This site on a flavodoxin domain-containing protein from Bacillaceae poses a mixed chemical problem. A binder has to cover a greasy helix rich in leucine and isoleucine, fit against a loop that exposes both aromatic rings and polar backbone, and accommodate the charged side chains nearby.

Target sequence: MKTLILYESKHGTVAHAASILAESLNGEVVAVKLSDDNIPPLAGFDAVILGGSIYFGKIQKTMSRYIVKNRQELLRKKLGLFICGAHPDQKEREKELQQAYPKELMIQAAAADILGYQIHIQELNLLEAIIVKSILGLKEDKDGLDRGKIEAFARKMNK

Starting minibinder, 67 residues: SNEEKAREAARDAEQNDDPYFRGMVYAIIYAYVLGKREEGIRILREIARKYPEYRDVVEFVIRKYRQ

This is the structural model for those sequences.
């Protein structure tokens, strides 16, 4: 199985989750950031995994634009879909996952989950710091990537 | 100053072509940077009405402003 992981990451959380995920996937794995040049054609891959962050309940626009352009080809692949998101309520994080990707992709996906989040307060700009501290209530650095979920996600993709 | 910080955040928001994200950022600027809490809440209520698919997330933010 040859897998393409396409991710968008500002502070490295999604990239870190993709890196851990790649260690647990069978076969060849190519991981590419969507904002980079030279996104490989999907035709060369058996499986595609999409990963992004959630801001105010919405996935990054770079990811949404890619999905619109490539929707039909993505629906013909073995799909994995994940988000990294920090909403404190588990039920709200699940709603964010269900809204993050088009319903057609979510139904097709072999794996879909929320893989956790990481916060490094010193890396945040003013707006991000307000959101993290005042709205999310997080006061310190946090490594909340869920390795158990990442491994379970990989097992579903490896089937 | 708060005005300078608000202007910087507004410039960053204007680079985003998603009106939902811009609206959320402006509401946060009003409530937290400018101290105009009721104006921020008013903007958030309009966003929740205009973007009902995000209503639950927007209401979570409103609740944070109300204490």
């Amino acid at each position: 199985m040859k897998t393409l992981i396409l991710y968008e990451s500002k502070h490295g959380t999604v990239a870190h989750a993709a890196s851990i995920l790649a260690e647990s996937l069978n076969g060849e794995v190519v991981a590419v950031k969507l904002s980079d040049d030279n996104i490989p054609p999907l035709a060369g891959f058996d499986a595609v995994i999409l990963g992004g962050s959630i801001y105010f309940g919405k996935i990054q626009k770079t990811m949404s634009r890619y999905i619109v352009k490539n929707r039909q080809e993505l629906l013909r692949k073995k799909l994995g879909l994940f988000i990294c998101g920090a909403h404190p309520d588990q039920k709200e994080r699940e709603k964010e996952l269900q809204q993050a990707y088009p319903k057609e992709l979510m139904i097709q996906a072999a794996a879909a989950d929320i893989l956790g989040y990481q916060i490094h307060i010193q890396e945040l700009n003013l707006l991000e710091a307000i959101i993290v501290k005042s709205i999310l209530g997080l006061k310190e650095d946090k490594d909340g990537l869920d390795r158990g979920k990442i491994e379970a996600f990989a097992r579903k993709m490896n089937k | 100053s708060n005005e300078e910080k608000a202007r910087e955040a507004a410039r960053d928001a204007e680079q985003n072509d998603d009106p939902y994200f811009r609206g959320m950022v402006y509401a946060i600027i009003y409530a937290y940077v400018l101290g105009k809490r009721e104006e921020g809440i008013r903007i958030l209520r309009e966003i929740a009405r205009k973007y009902p698919e995000y209503r639950d997330v927007v209401e979570f933010v409103i609740r944070k402003y109300r204490q």

The structures and binding outcomes here are all computed predictions, not measurements.

The binder's helix 2 lies across the target's Tyr55 to Lys58 loop and its Leu126 to Ile135 helix, with helices 1 and 4 and two loops adding contacts. Each design is compared with the best one so far, which I call the working design.

## Design 1: M24I

Met24, in binder helix 2, rests against target Phe56. With isoleucine there, predicted affinity decreases, and the complex has no reliable modelled arrangement. Both side chains are hydrophobic, so shape may be the issue: methionine can bend around a ring, whereas isoleucine is shorter and branches next to the backbone.

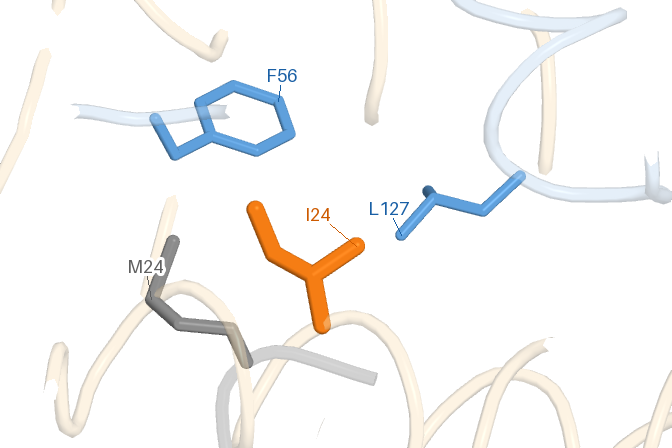
M24I beside target Phe56 and Leu127, with the old side chain in gray, the new one in orange and target residues in blue. Only one of the repeated predictions is pictured each time, with dashes for its possible hydrogen bonds; only those that persist from model to model count as bonds in the text.

## Design 2: F21W and I28W

Two helix 2 residues become tryptophan. Phe21 contacts target Tyr55, Phe56 and Lys58, while Ile28 sits among target Phe56, Ile130, Ile131 and Ile135. The pair scores below the working design, and its placement on the target is uncertain. An indole may be too large for either space, but the two effects cannot be separated.

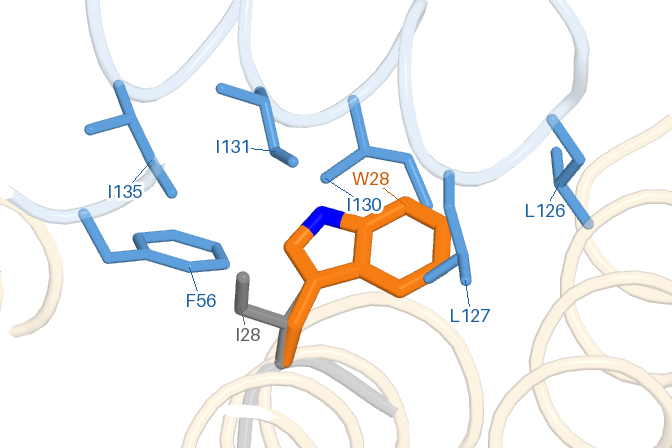
I28W laid onto the earlier design's pose, near target Phe56, Ile130, Ile131 and Ile135.

## Design 3: A9L and F21H

Ala9 in binder helix 1 touches target Leu127 and grows to leucine, while Phe21, against the target's aromatic loop, becomes histidine. The predicted effect is negative. With no dependable pose to inspect, crowding at position 9 and a poorly matched polar ring at 21 both remain possible.

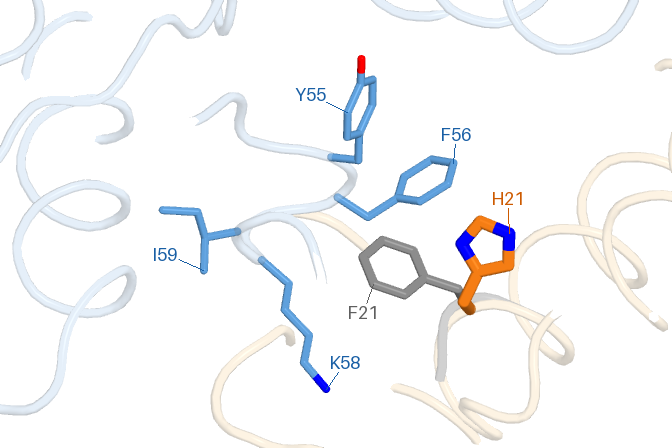
F21H superimposed on the earlier pose, with target Tyr55, Phe56, Lys58 and Ile59.

## Design 4: V25S and I29P

Both mutations lie in helix 2, where Val25 leans on target Leu127 and Ile29 only grazes it. The combination is computed to be unfavorable and yields no clear binding geometry. Proline is the natural suspect, since it lacks the backbone NH that a helix needs for hydrogen bonding. That leaves little to conclude about serine at 25.

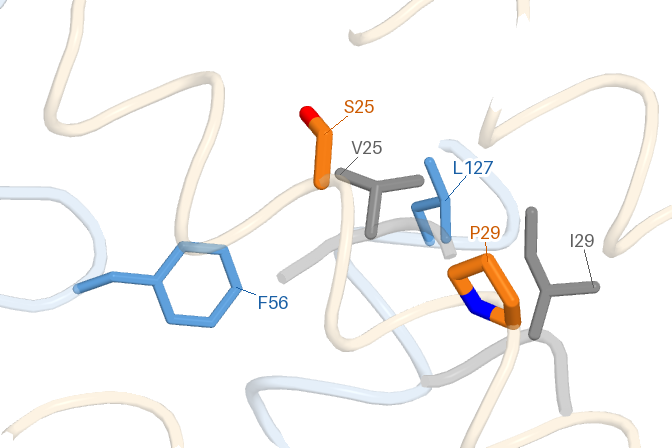
V25S and I29P laid onto the earlier pose, beside target Phe56 and Leu127.

## Design 5: D18Y and Y54M

These binder loop residues both meet target Lys58: Asp18 forms a salt bridge with it, and Tyr54 lies against it and the neighbouring Gly57. The variant is inferior by the score, and its contacts cannot be assigned with confidence. Losing a carboxylate and an aromatic surface around the same lysine could plausibly loosen this side of the interface.

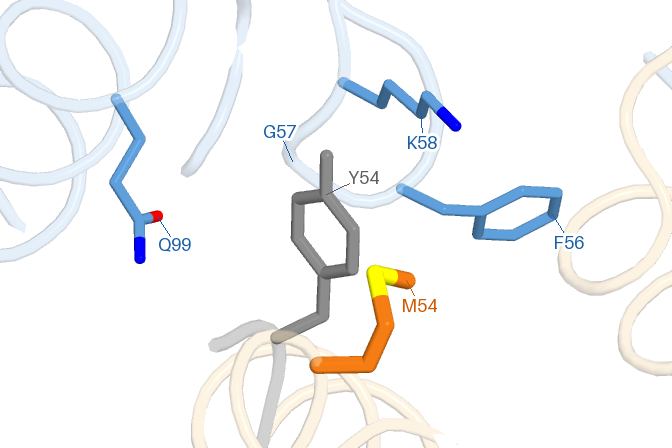
Y54M overlaid on the earlier pose, with target Phe56, Gly57, Lys58 and Gln99.

## Design 6: F60M

Phe60, in binder helix 4, spans target His87, Pro88 and Ile135. Predicted affinity decreases with methionine, and no well-defined complex emerges. I infer that a broad, rigid ring covers these residues more effectively than a narrow, flexible chain does.

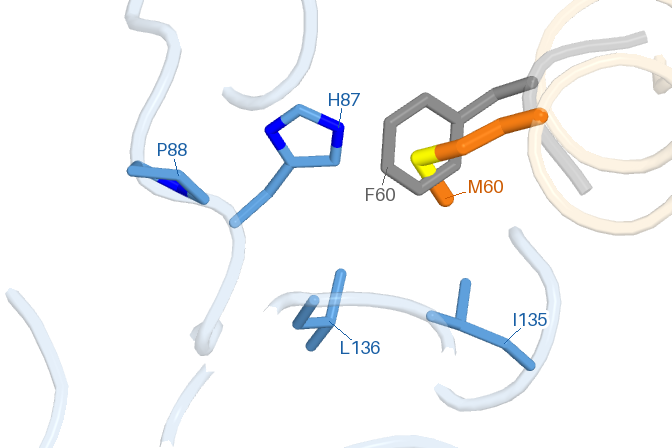
F60M among target His87, Pro88, Ile135 and Leu136.

## Design 7: K5Y and E53T

Lys5 in binder helix 1 lies against target Leu126, and the binder's loop residue Glu53 makes a backbone hydrogen bond to target Gln99. Substituting tyrosine and threonine has a negative predicted effect. The pose is unresolved, and the old contacts do not explain the result, since tyrosine could pack on leucine and threonine keeps the backbone groups.

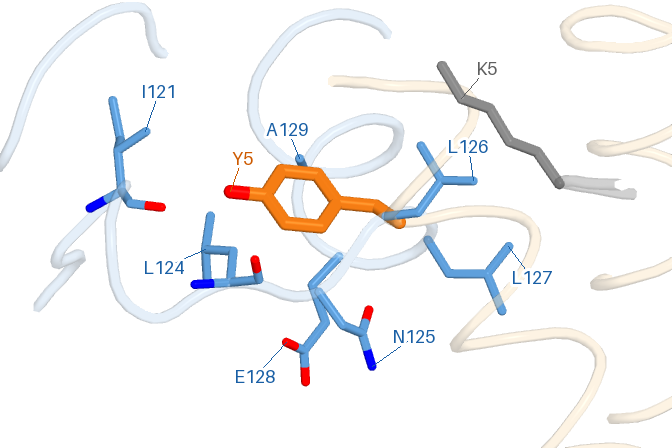
K5Y placed on the earlier pose, near target Asn125, Leu126 and Leu127.

## Design 8: D18Y and F21I

Tyrosine again replaces binder Asp18, the salt-bridge partner of target Lys58, this time with isoleucine replacing Phe21 against the target's aromatic loop. This design scores below the working design and has no trustworthy pose. D18Y now appears in two unfavorable combinations, which suggests that the charge is useful without isolating its effect.

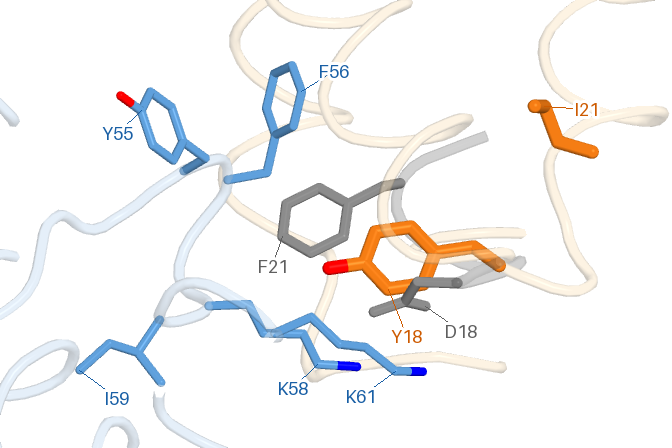
F21I and D18Y laid onto the earlier pose, with target Tyr55, Phe56, Lys58 and Lys61.

## Design 9: A9L

Here the mutation of binder Ala9, which contacts target Leu127, is made alone. It is computed to be unfavorable, again without a settled binding mode. Helix 1 probably has little room for more than a methyl group here, so A9L could also account for design 3. The starting sequence is still the working design.

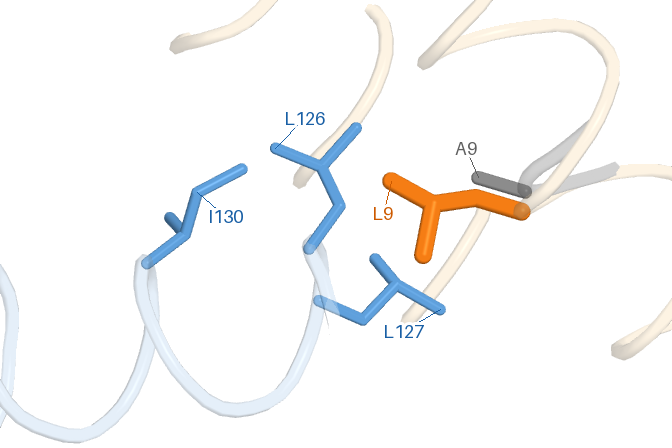
A9L superimposed on the earlier pose, facing target Leu126, Leu127 and Ile130.

## Design 10: V25A

Val25, the helix 2 residue resting on target Leu127, is trimmed to alanine. Predicted affinity increases greatly, and V25A enters the working design.

Ala25 itself makes only glancing contact with Leu127, but binder Ile29 now packs against that leucine. Binder Asp18 gains contact with target Lys61 as Asp17 loses its salt bridge to it, and binder Val57 leaves target Gly57. Removing a branched side chain may let helix 2 settle more comfortably, and alanine's stronger helix preference may also help.

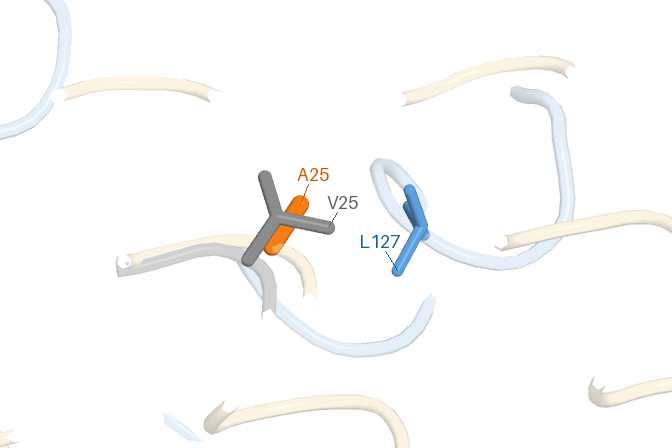
V25A next to target Leu127.

## Design 11: D56T and K64E

In binder helix 4, Asp56 forms a salt bridge with target Lys95 while sitting near the like-charged Glu92, and Lys64 lies along target Ile135. The predicted effect of changing both is strongly negative, so neither is kept.

No reliable pose is available. Threonine would relieve the repulsion but give up the salt bridge, and glutamate reverses the charge at 64 while offering less hydrocarbon for packing. Either could drive the loss.

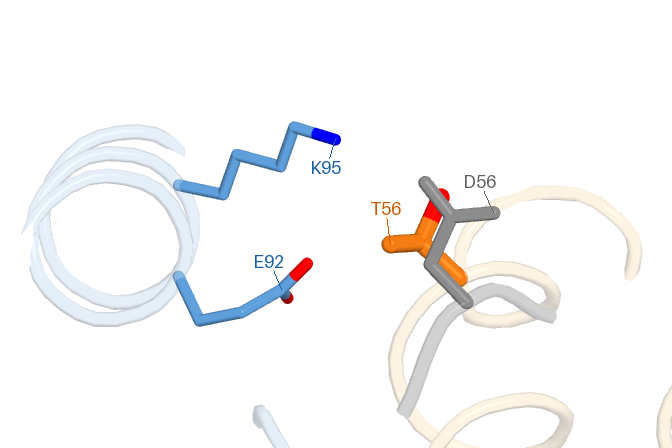
D56T with target Glu92 and Lys95.

## Design 12: F21Q and Y65F

In the working design, Phe21 contacts target Tyr55 and Lys58, and Tyr65 in helix 4 just brushes target Ile135. The double mutant is superior by the score, and both mutations are carried forward.

Gln21 still packs against Tyr55 and now hydrogen bonds to the target backbone at Tyr55 and Lys58, while Phe65 makes fuller contact with Ile135. Binder Asp17 gains a backbone hydrogen bond to target Lys61, and Asp18 shifts its packing from that lysine to Lys58. Binder Ala9 and Ile28 lose contact with target Leu127 and Ile135, respectively.

Glutamine's amide can satisfy backbone groups that a phenyl ring cannot, and dropping the hydroxyl at 65 suits a nonpolar neighbour. Both are plausible gains, and their shares are unknown.

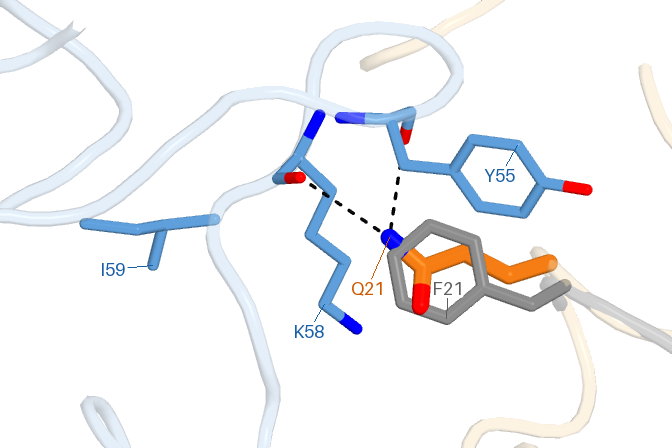
F21Q against target Tyr55, Lys58 and Ile59.

## Design 13: K5M and A25D

Binder Lys5 lies on target Leu126, and Ala25 by now packs against target Leu127. With methionine and aspartate in their places, the design scores above the working design and replaces it.

Met5 keeps the Leu126 contact without carrying a charge. Asp25 touches both Leu127 and target Tyr55, and hydrogen bonds to the tyrosine. Binder Ala9 and Ile29 pick up contact with Leu127, and Ile28 regains target Ile135. Position 25 seems able to hold more than alanine when the side chain lacks valine's branch near the backbone and finds a polar partner, although Met5 may supply some or all of the gain.

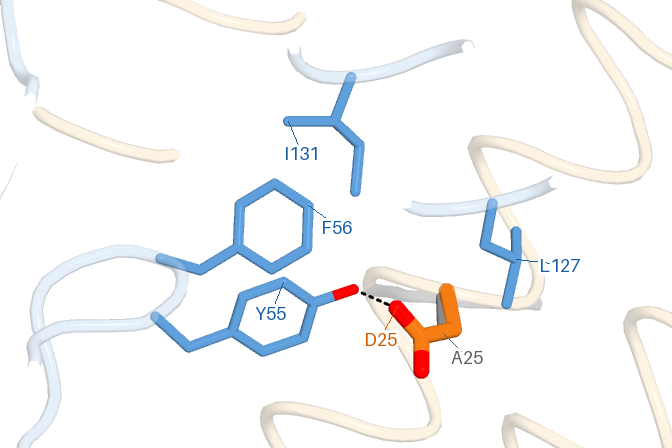
A25D amid target Tyr55, Phe56, Leu127 and Ile131.

## Design 14: E53Q and V57W

Binder Glu53 has its backbone hydrogen bond to target Gln99, and Val57 in helix 4 touches target Phe56. Predicted affinity is essentially unchanged by the pair, and the working design stays as it is.

Gln53 preserves the backbone bond. Trp57 reaches target Phe56, Gly57, His87, Glu92 and Leu136 and hydrogen bonds to Glu96, but binder Ile28 and Val61 both lose Phe56. The indole may simply trade existing packing for its own.

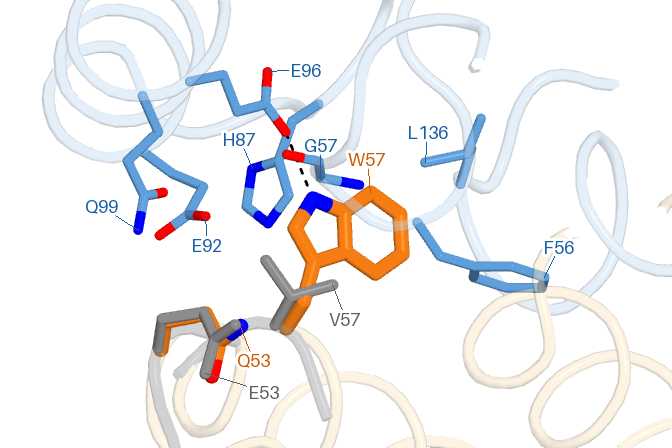
V57W and E53Q with target Phe56, His87, Glu92, Glu96 and Gln99.

## Design 15: D25F and Y54L

Phenylalanine replaces binder Asp25, the hydrogen-bond partner of target Tyr55, and leucine replaces binder Tyr54, which covers target Gly57 and Lys58. Predicted affinity decreases sharply, and the pair is dropped.

Phe25 contacts target Leu127 and Ile131 but no longer engages Tyr55, and Leu54 finds no consistent partner. Binder Ile28 loses target Ile135, Ile29 loses target Leu127, and Glu53 loses its bond to target Gln99. A bulky ring may wedge helix 2 away, though the missing tyrosine at 54 could matter as much.

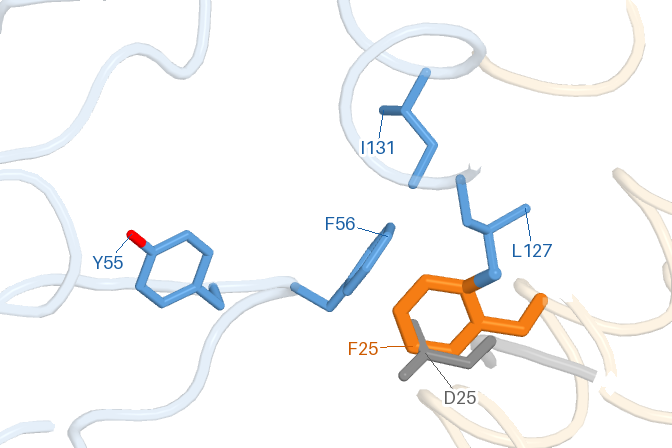
D25F near target Tyr55, Phe56, Leu127 and Ile131.

## Design 16: D17E and F60W

Binder loop residue Asp17 pairs with target Arg65, and Phe60 covers target His87, Pro88 and Ile135. The computed effect of enlarging both is roughly neutral, so neither mutation is adopted.

Glu17 keeps the salt bridge and also touches target Lys61, while Trp60 adds target Leu136 to the same patch. An acid and an aromatic ring appear to do these jobs at either size.

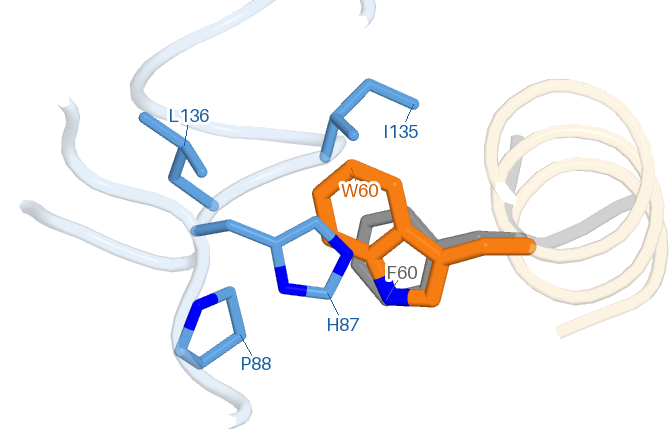
F60W beside target His87, Pro88, Ile135 and Leu136.

## What the target wants

The best design overall is design 13, which carries K5M, F21Q, V25D and Y65F relative to the start. It scores far above the starting sequence, and its interface is predicted with confidence.

Final sequence: SNEEMAREAARDAEQNDDPYQRGMDYAIIYAYVLGKREEGIRILREIARKYPEYRDVVEFVIRKFRQ

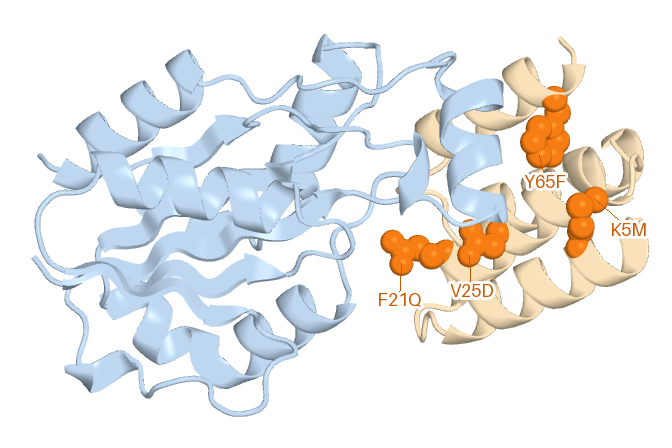
The final complex, with the target in pale blue, the binder in pale orange and side chains that differ from the start as orange spheres.

The predictions favor closely fitted hydrophobic packing around target Phe56 and the Leu126 to Ile135 helix. On the binder, that means flexible Met24, small Ala9, aliphatic Ile28 and Ile29, and an aromatic ring at 60, with Met5, Tyr32 and Phe65 extending the surface. Toward target Tyr55 and the loop backbone, they favor hydrogen-bonding side chains, Gln21 and Asp25, though each was tested alongside another mutation. At the rim, the best model keeps binder Tyr54 on the target loop and pairs acids at 17, 18 and 56 with target Arg65, Lys58 and Lys95, respectively.

Single mutations argue against leucine at 9, isoleucine at 24, valine at 25 and methionine at 60. Paired mutations argue more tentatively against proline in helix 2, large rings at 25 or 28, and removing the rim's salt bridges. In these models, a larger side chain with more contacts does not by itself raise predicted affinity.